Q: What surface of the target does the binder cover?

A: A patch made mostly of loops and strands on a cyclic nucleotide-binding domain-containing protein from unclassified Elusimicrobiota. Every structure and effect described here comes from computational prediction, not measurement.

Q: The target sequence is: MESELDILDVKWAKEFFKKIDFLSQLSSQELTALIYKTRKINFKAGKTILFQGEFSNRLFIVEKGLVGIYISKESKKEKVAELAENHYFGEISLVQPVPASATVTAEVDSDILVIDKENLDELFATNPAALDIIHKKIEERNK

The starting minibinder, 88 residues long, is: MIFKLEINAGVNDDNKIVFIISVTPKNAETVFKIIEKYPKVKGYDKDEDEDNEEVRIAAQIDYKKENIKIAIDFVKEVIERVKEEKEQ

Backbone model:
């Protein structure tokens, strides 16, 4: 269920987005503008946020709840991790069209903040240090 | 009348063509029937979102030369059948 960010959501995002390394390079004005372009989606327990193999141009941030990370091989689905509040995923897709390496499922009712790549592109163009951080993550993944 | 058809497709690290098909609940049964018509296309996941009137269906086919036409035909049939249901 998609909804707008309320006052508490905006307050939470202002605190947490500063802690995200590639967003910490943004000015307070840029960060606030990004927060107002951020969507909030509630996923009920058991709902899929992102399918393994799906191409996504979105950054996902766990504001509330818990998501499970699942890998399917040969028809066997295995949970390999969980991400609780104050975690994010999907950042590599912001600079490079790669498929999701895992399925992400809400383990409990979860509020996920979603930022579409198009809302980040302008900010990355004027903040190349932020883009460098993501490129470095890509290099580390490829090793 | 709500109409939704989005097909996200690409080749993954396991050398499979992956399709994520987003449709309304009305059209989802049609997509499942189409998947059954194509034995090499395997549905592997789905998600039903009643609040947004959306069903997302995940399917895949091995990325090989002999399967390219099958993949194209599958996508064309999904598009054609969903468009026919909109026009009713």
């Amino acid at each position: 269920m998609e909804s707008e960010l309320d006052i508490l959501d905006v307050k939470w995002a202002k605190e947490f987005f500063k802690k995200i390394d590639f967003l910490s390079q943004l000015s307070s004005q840029e960060l606030t503008a990004l927060i107002y372009k951020t969507r909030k989606i509630n996923f009920k327990a058991g709902k899929t946020i992102l399918f393994q193999g799906e191409f996504s141009n979105r950054l996902f941030i766990v504001e509330k709840g818990l998501v499970g990370i699942y890998i399917s091989k040969e028809s066997k689905k295995e949970k390999v991790a969980e991400l609780a509040e104050n975690h994010y995923f999907g950042e590599i897709s912001l600079v490079q069209p790669v498929p999701a390496s895992a399925t992400v499922t809400a383990e409990v009712d979860s509020d996920i903040l979603v930022i579409d790549k198009e809302n980040l592109d302008e900010l990355f163009a004027t903040n190349p240090a932020a883009l460098d951080i993501i490129h470095k993550k890509i290099e580390e993944r490829n090793k | 009348m709500i109409f939704k058809l989005e097909i996200n497709a690409g080749v993954n690290d396991d050398n499979k063509i992956v399709f994520i098909i987003s449709v309304t609940p009305k059209n989802a049964e049609t997509v499942f029937k189409i998947i059954e018509k194509y034995p090499k296309v395997k549905g592997y996941d789905k998600d039903e979102d009643e609040d947004n009137e959306e069903v997302r269906i995940a399917a895949q086919i091995d990325y090989k030369k002999e399967n390219i036409k099958i993949a194209i035909d599958f996508v064309k049939e999904v598009i054609e059948r969903v468009k026919e249901e909109k026009e009713q």

How are the designs compared?

A: Each mutates the best binder so far, called the template, and is judged against it. The starting binder has no reliably predicted position on the target.

Q: How would you categorise D to Y at position 14 with D to E at position 45?

A: Affinity-reducing, by prediction. A binder loop trades a charge for an aromatic ring, and an acid on strand 3 lengthens. Neither version docks convincingly, so contacts offer no explanation.

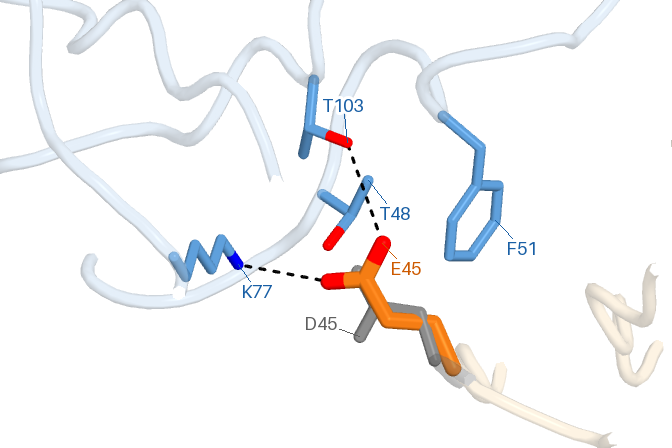
D to E at position 45 near target T48, F51, K77 and T103, with the old side chain gray, the new one orange and the target blue. Only one of the repeated predictions is pictured each time, with dashes for its possible hydrogen bonds; the description keeps to bonds found in a majority of the models.

Q: V to M at position 11 with Y to T at position 44 would impair recognition. True?

A: True, in the prediction. Strand 1 gains a flexible hydrophobic side chain and strand 3 loses a ring, but the binder's placement stays uncertain.

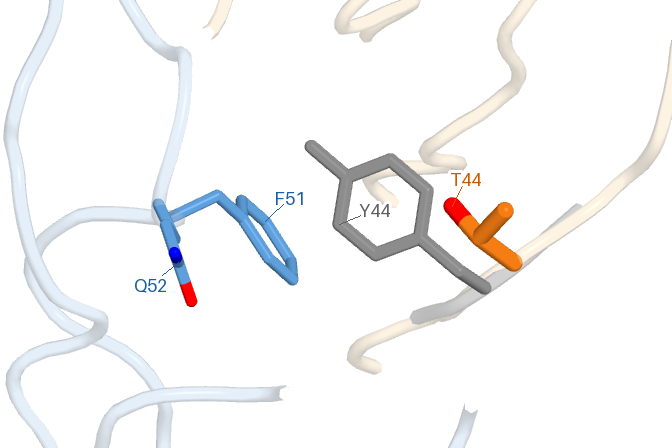
Y to T at position 44, with target F51 and Q52.

Q: Would you expect I to R at position 20 and D to V at position 51 to loosen the binder's hold?

A: Yes, the modelled hold loosens. Strand 2 acquires a positive charge and a loop loses a negative one, with no dependable contacts to compare.

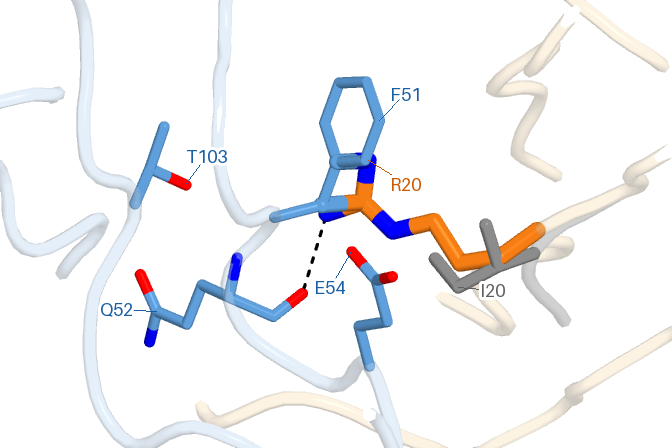
I to R at position 20, with target F51, Q52, E54 and T103.

Q: Should I prioritize D to E at position 47, E to T at position 50 and R to Y at position 56?

A: No, predicted binding falls. These lengthen an acid on strand 3 and remove charges from a loop and strand 4. The binder still finds no definite site.

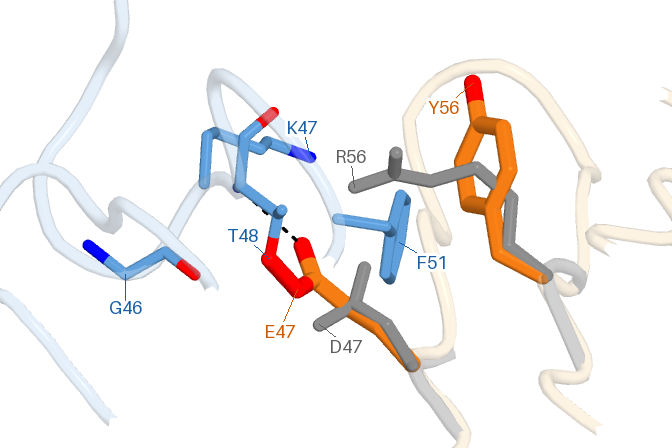
D to E at position 47 and R to Y at position 56, old binder overlaid on the new pose, with target G46, K47, T48 and F51.

Q: How about G to P at position 10, K to Y at position 46 and R to F at position 56?

A: Computed to be affinity-reducing. Aromatic rings replace positive charges on strands 3 and 4. Proline lacks a backbone NH and may disturb strand 1, though no trustworthy pose supports that guess.

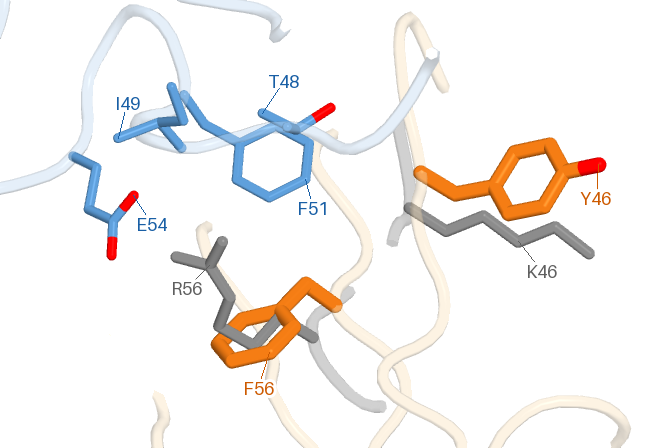
R to F at position 56 and K to Y at position 46, with target T48, I49, F51 and E54.

Q: Is recognition impaired by V to W at position 18, Y to Q at position 44 and D to Q at position 47?

A: Yes, it is predicted to suffer. Strand 2 gains bulk and strand 3 gains two neutral amides. The docking remains too uncertain to say why.

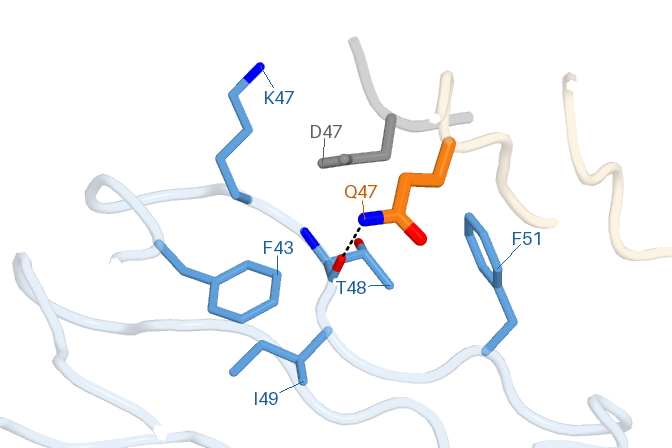
D to Q at position 47, with target K47, T48, I49 and F51.

Q: Do Y to H at position 44, D to E at position 47 and R to Y at position 56 loosen the hold?

A: They do in the model. Adding a smaller ring at 44 to two mutations seen earlier still leaves the interface unresolved.

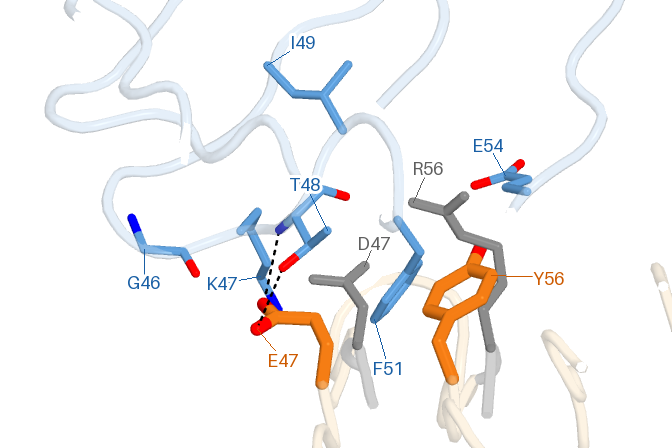
D to E at position 47 and R to Y at position 56, with target K47, T48, F51 and E54.

Q: Should I favor N to Q at position 8, I to Y at position 20 and D to Y at position 47?

A: No, expected binding drops. A longer amide and two rings, spread over three strands, yield no settled pose. The starting binder remains the template.

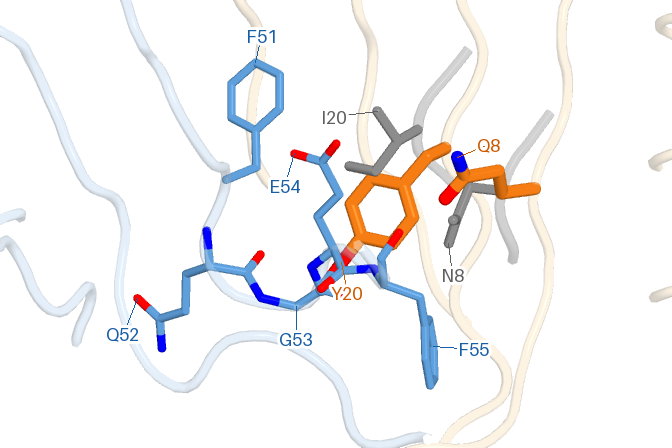
I to Y at position 20 and N to Q at position 8, with target F51, Q52, G53, E54 and F55.

Q: How would you class G to S at position 10, N to D at position 12 and E to N at position 87?

A: Affinity-enhancing, by prediction. Contacts can now be assigned: on binder strand 1, S10 rests against target F55 and D12 against target P99. Binder N87, on helix 2, makes no lasting contact. Serine suits a strand better than glycine and may steady this one, although no mutation is tested alone. This design becomes the template.

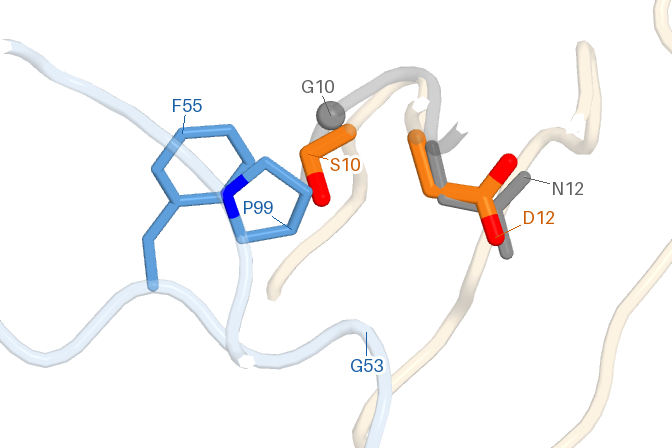
N to D at position 12 and G to S at position 10, with target G53, F55 and P99.

Q: D to Y at position 14, G to D at position 43 and D to T at position 47 would impair recognition. True?

A: Not true; predicted recognition improves greatly. Binder D14 had no stable partner, whereas Y14 lies against target Q52, I71 and K73 and hydrogen-bonds to the backbone of target S101. Tyrosine offers both a broad face and a polar tip, which seems to suit this mixed surface. The backbone of binder D43 gains a hydrogen bond to target S75. Binder T47 keeps the aspartate's contacts with target T48 and F51 but leaves K47.

The pose also shifts. Binder S10, D12 and D13 gain hydrogen bonds to target G53, Q52 and S101, respectively, while binder D12 leaves target P99 and binder R56 loses its bond to target T48. The same tyrosine appeared in the unsuccessful first design, so context probably matters. All three mutations carry forward.

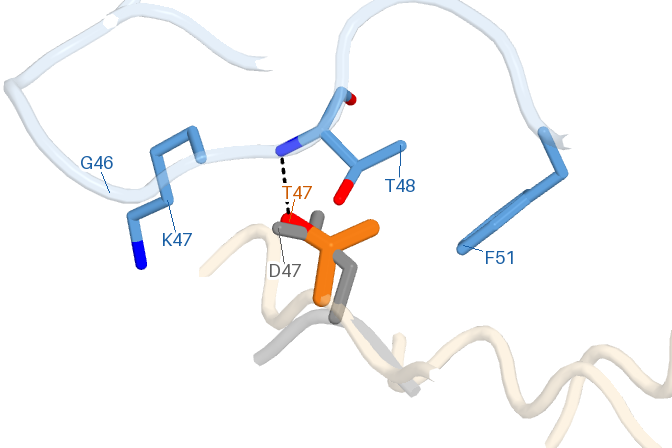
D to T at position 47, with target G46, K47, T48 and F51.

Q: Would Y to R at position 14 with D to K at position 43 loosen the hold?

A: Yes, it is predicted to loosen. Of the tyrosine's partners, binder R14 keeps only target Q52, and binder K43 lacks the bond to target S75. Binder D12, D13 and D45 also lose hydrogen bonds. Added positive charge may sit poorly near this lysine-rich stretch of the target.

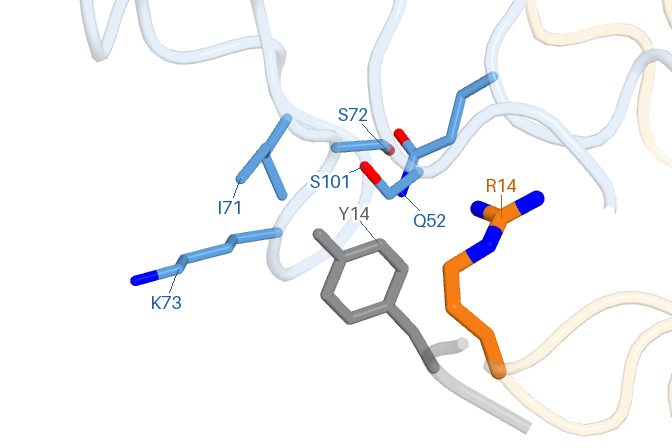
Y to R at position 14, with target Q52, I71, S72, K73 and S101.

Q: Should I prioritize K to R at position 4, D to E at position 45 and K to T at position 64?

A: No, computed binding falls. Binder loop positions 4 and 64 have no regular partner before or after. Binder E45 preserves the aspartate's hydrogen bond to target T48, packing on F51 and salt bridge with K77, and also reaches T103. Binder D13 loses its bond to target S101, but the contacts explain little else.

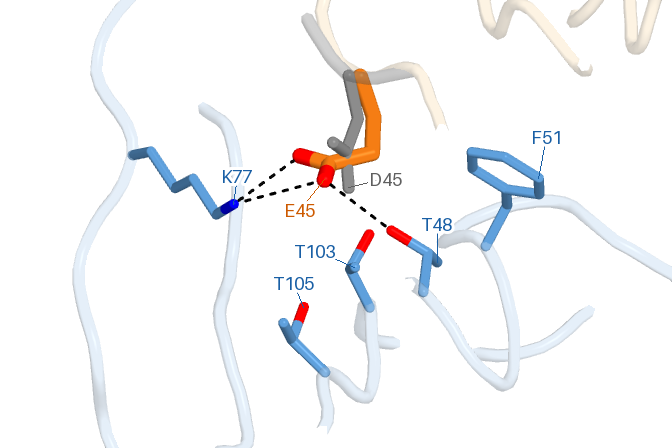
D to E at position 45, with target T48, F51, K77, T103 and T105.

Q: Which category fits I to Q at position 20, Y to M at position 44 and D to A at position 45?

A: Strongly affinity-reducing in the prediction, and the binder no longer has a reliable pose. In the template, binder I20 and D45 both touch target F51, D45 pairs with target K77, and binder Y44 hydrogen-bonds to the backbone of target Q52. Losing hydrophobic and polar anchors together is the likely cause.

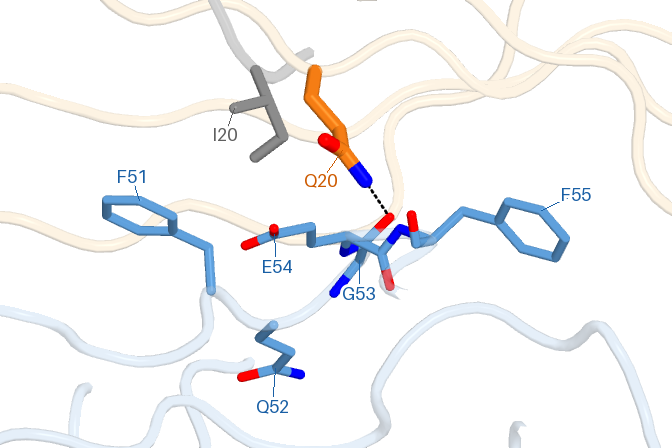
I to Q at position 20, with target F51, Q52, G53, E54 and F55.

Q: A to V at position 9 with K to Y at position 16 would impair recognition. True?

A: Not true; modelled recognition improves greatly. Binder A9 only grazed target F55, and V9 has no persistent contact. On strand 2, binder K16 had no partner, but Y16 leans on target K73 and hydrogen-bonds to the backbone of E74. A ring can lie along lysine's hydrocarbon stem without charge repulsion, which plausibly helps, though valine may also stabilize its strand. This is the new template.

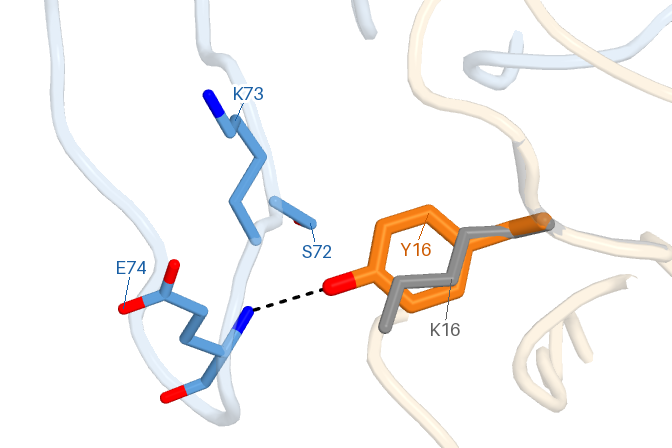
K to Y at position 16, with target S72, K73 and E74.

Q: Would you expect V to A at position 11, D to E at position 13 and E to R at position 50 to loosen the hold?

A: Yes, the predicted hold loosens sharply. Binder D13 hydrogen-bonded to target S101 and formed a salt bridge with R141; the longer E13 does neither. Reversing the charge at binder position 50 removes a salt bridge with target K47, and A11 loses a faint touch on target P99. The binder shifts, and new bonds from its E6 and N8 apparently cannot compensate.

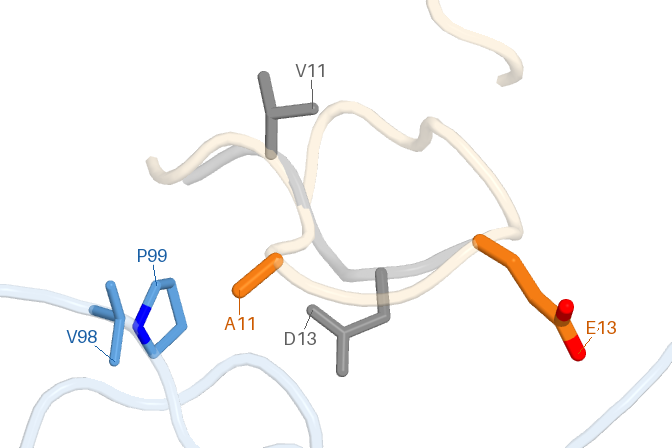
D to E at position 13 and V to A at position 11, old binder overlaid on the new pose, with target V98 and P99.

Q: Are Y to F at position 44, K to R at position 46 and T to D at position 47 worth prioritizing?

A: No, predicted binding declines. Binder F44 still packs against target Q52 and S72 but has no hydroxyl to bond with the Q52 backbone. Binder positions 46 and 47 keep their contacts, while D13 and D45 lose hydrogen bonds. The missing hydroxyl is a reasonable suspect.

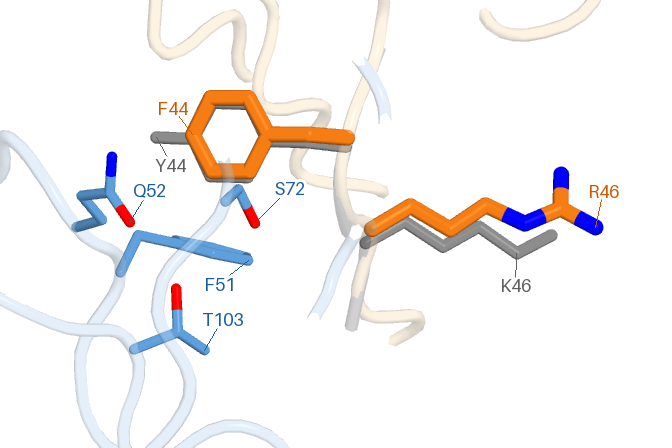
Y to F at position 44 and K to R at position 46, with target F51, Q52, S72 and T103.

Q: How would you categorise Y to L at position 44 with E to Q at position 48?

A: Strongly affinity-reducing, as computed. Binder L44 loses both the tyrosine's bond and its packing, suggesting that the ring matters too. Binder E48 made a backbone hydrogen bond to target K47, which Q48 merely brushes. Despite a few new contacts elsewhere, the bonds to target S101 and the salt bridge with target K77 disappear.

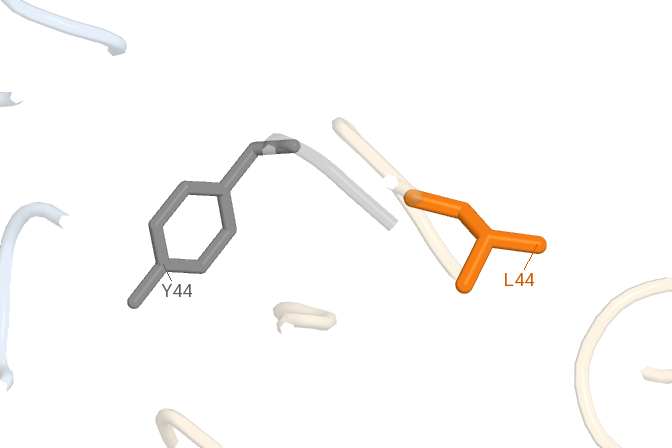
Y to L at position 44, old binder overlaid on the new pose, with no target residue near enough to draw.

Q: Would D to S at position 12, K to R at position 46 and E to T at position 48 impair recognition?

A: Yes, according to the prediction. Binder S12 loses the aspartate's hydrogen bond to target Q52, and binder D13 loses its bond to target S101. Binder R46 remains peripheral. Binder T48 keeps its backbone bond to target K47 and adds a side-chain one, seemingly too little to offset those losses.

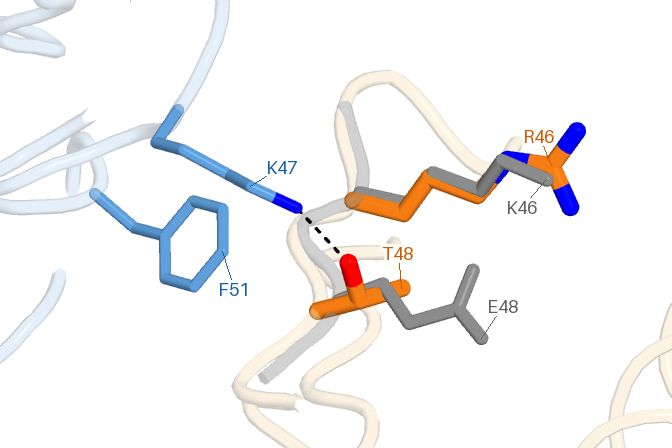
E to T at position 48 and K to R at position 46, with target K47 and F51.

Q: Do S to G at position 10, D to S at position 12 and Y to D at position 14 loosen the hold?

A: Yes, the modelled hold weakens greatly. Binder G10 cannot make serine's bond to the backbone of target G53, and S12 again drops the bond to target Q52. Binder D14 only skims target Q52 and S72, where tyrosine packed broadly. Binder Y16 also loses target K73 and E74, suggesting that these neighboring contacts support one another.

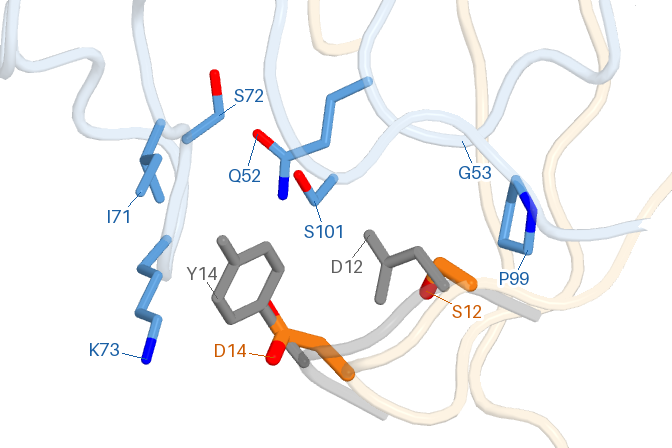
Y to D at position 14 and D to S at position 12, with target Q52, I71, K73, P99 and S101.

Q: Which design is best overall?

A: The template that introduced V9 and Y16, which also carries S10, D12, Y14, D43, T47 and N87. Its predicted binding is far better than the start's, with a confidently modelled interface.

Its sequence is: MIFKLEINVSVDDYNYIVFIISVTPKNAETVFKIIEKYPKVKDYDKTEDEDNEEVRIAAQIDYKKENIKIAIDFVKEVIERVKEEKNQ

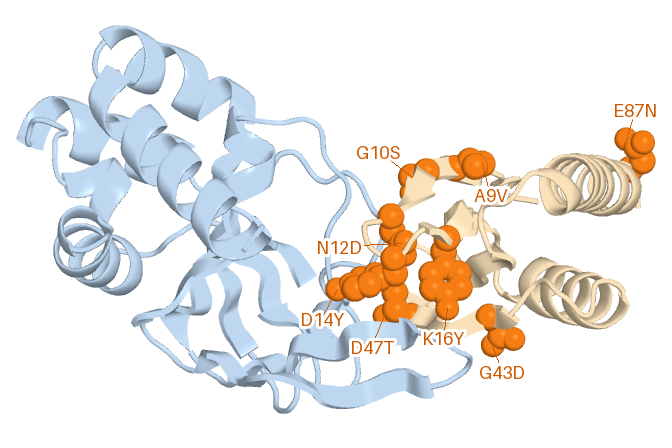
The final complex, with the target pale blue, the binder pale orange and side chains that differ from the start as orange spheres.

Q: What does this target want from a binder?

A: The predictions favor tyrosines at binder positions 14, 16 and 44, packing against target Q52 and the stretch from I71 to K73 while hydrogen-bonding to the target's backbone. They favor covering target F51 with binder I20, D45, T47, R56 and A58. Short polar side chains at binder positions 10, 12 and 13 supply bonds to target G53, Q52 and S101. Acids at binder positions 13, 45 and 50 meet target R141, K77 and K47, while binder R56 meets target E54.

The predictions disfavor replacing tyrosine at 14 or 44, lengthening the aspartates at 13 or 45, shrinking D12 to serine, and placing positive charge at 43 or 50. Every design combines mutations, so each single-position preference remains an inference.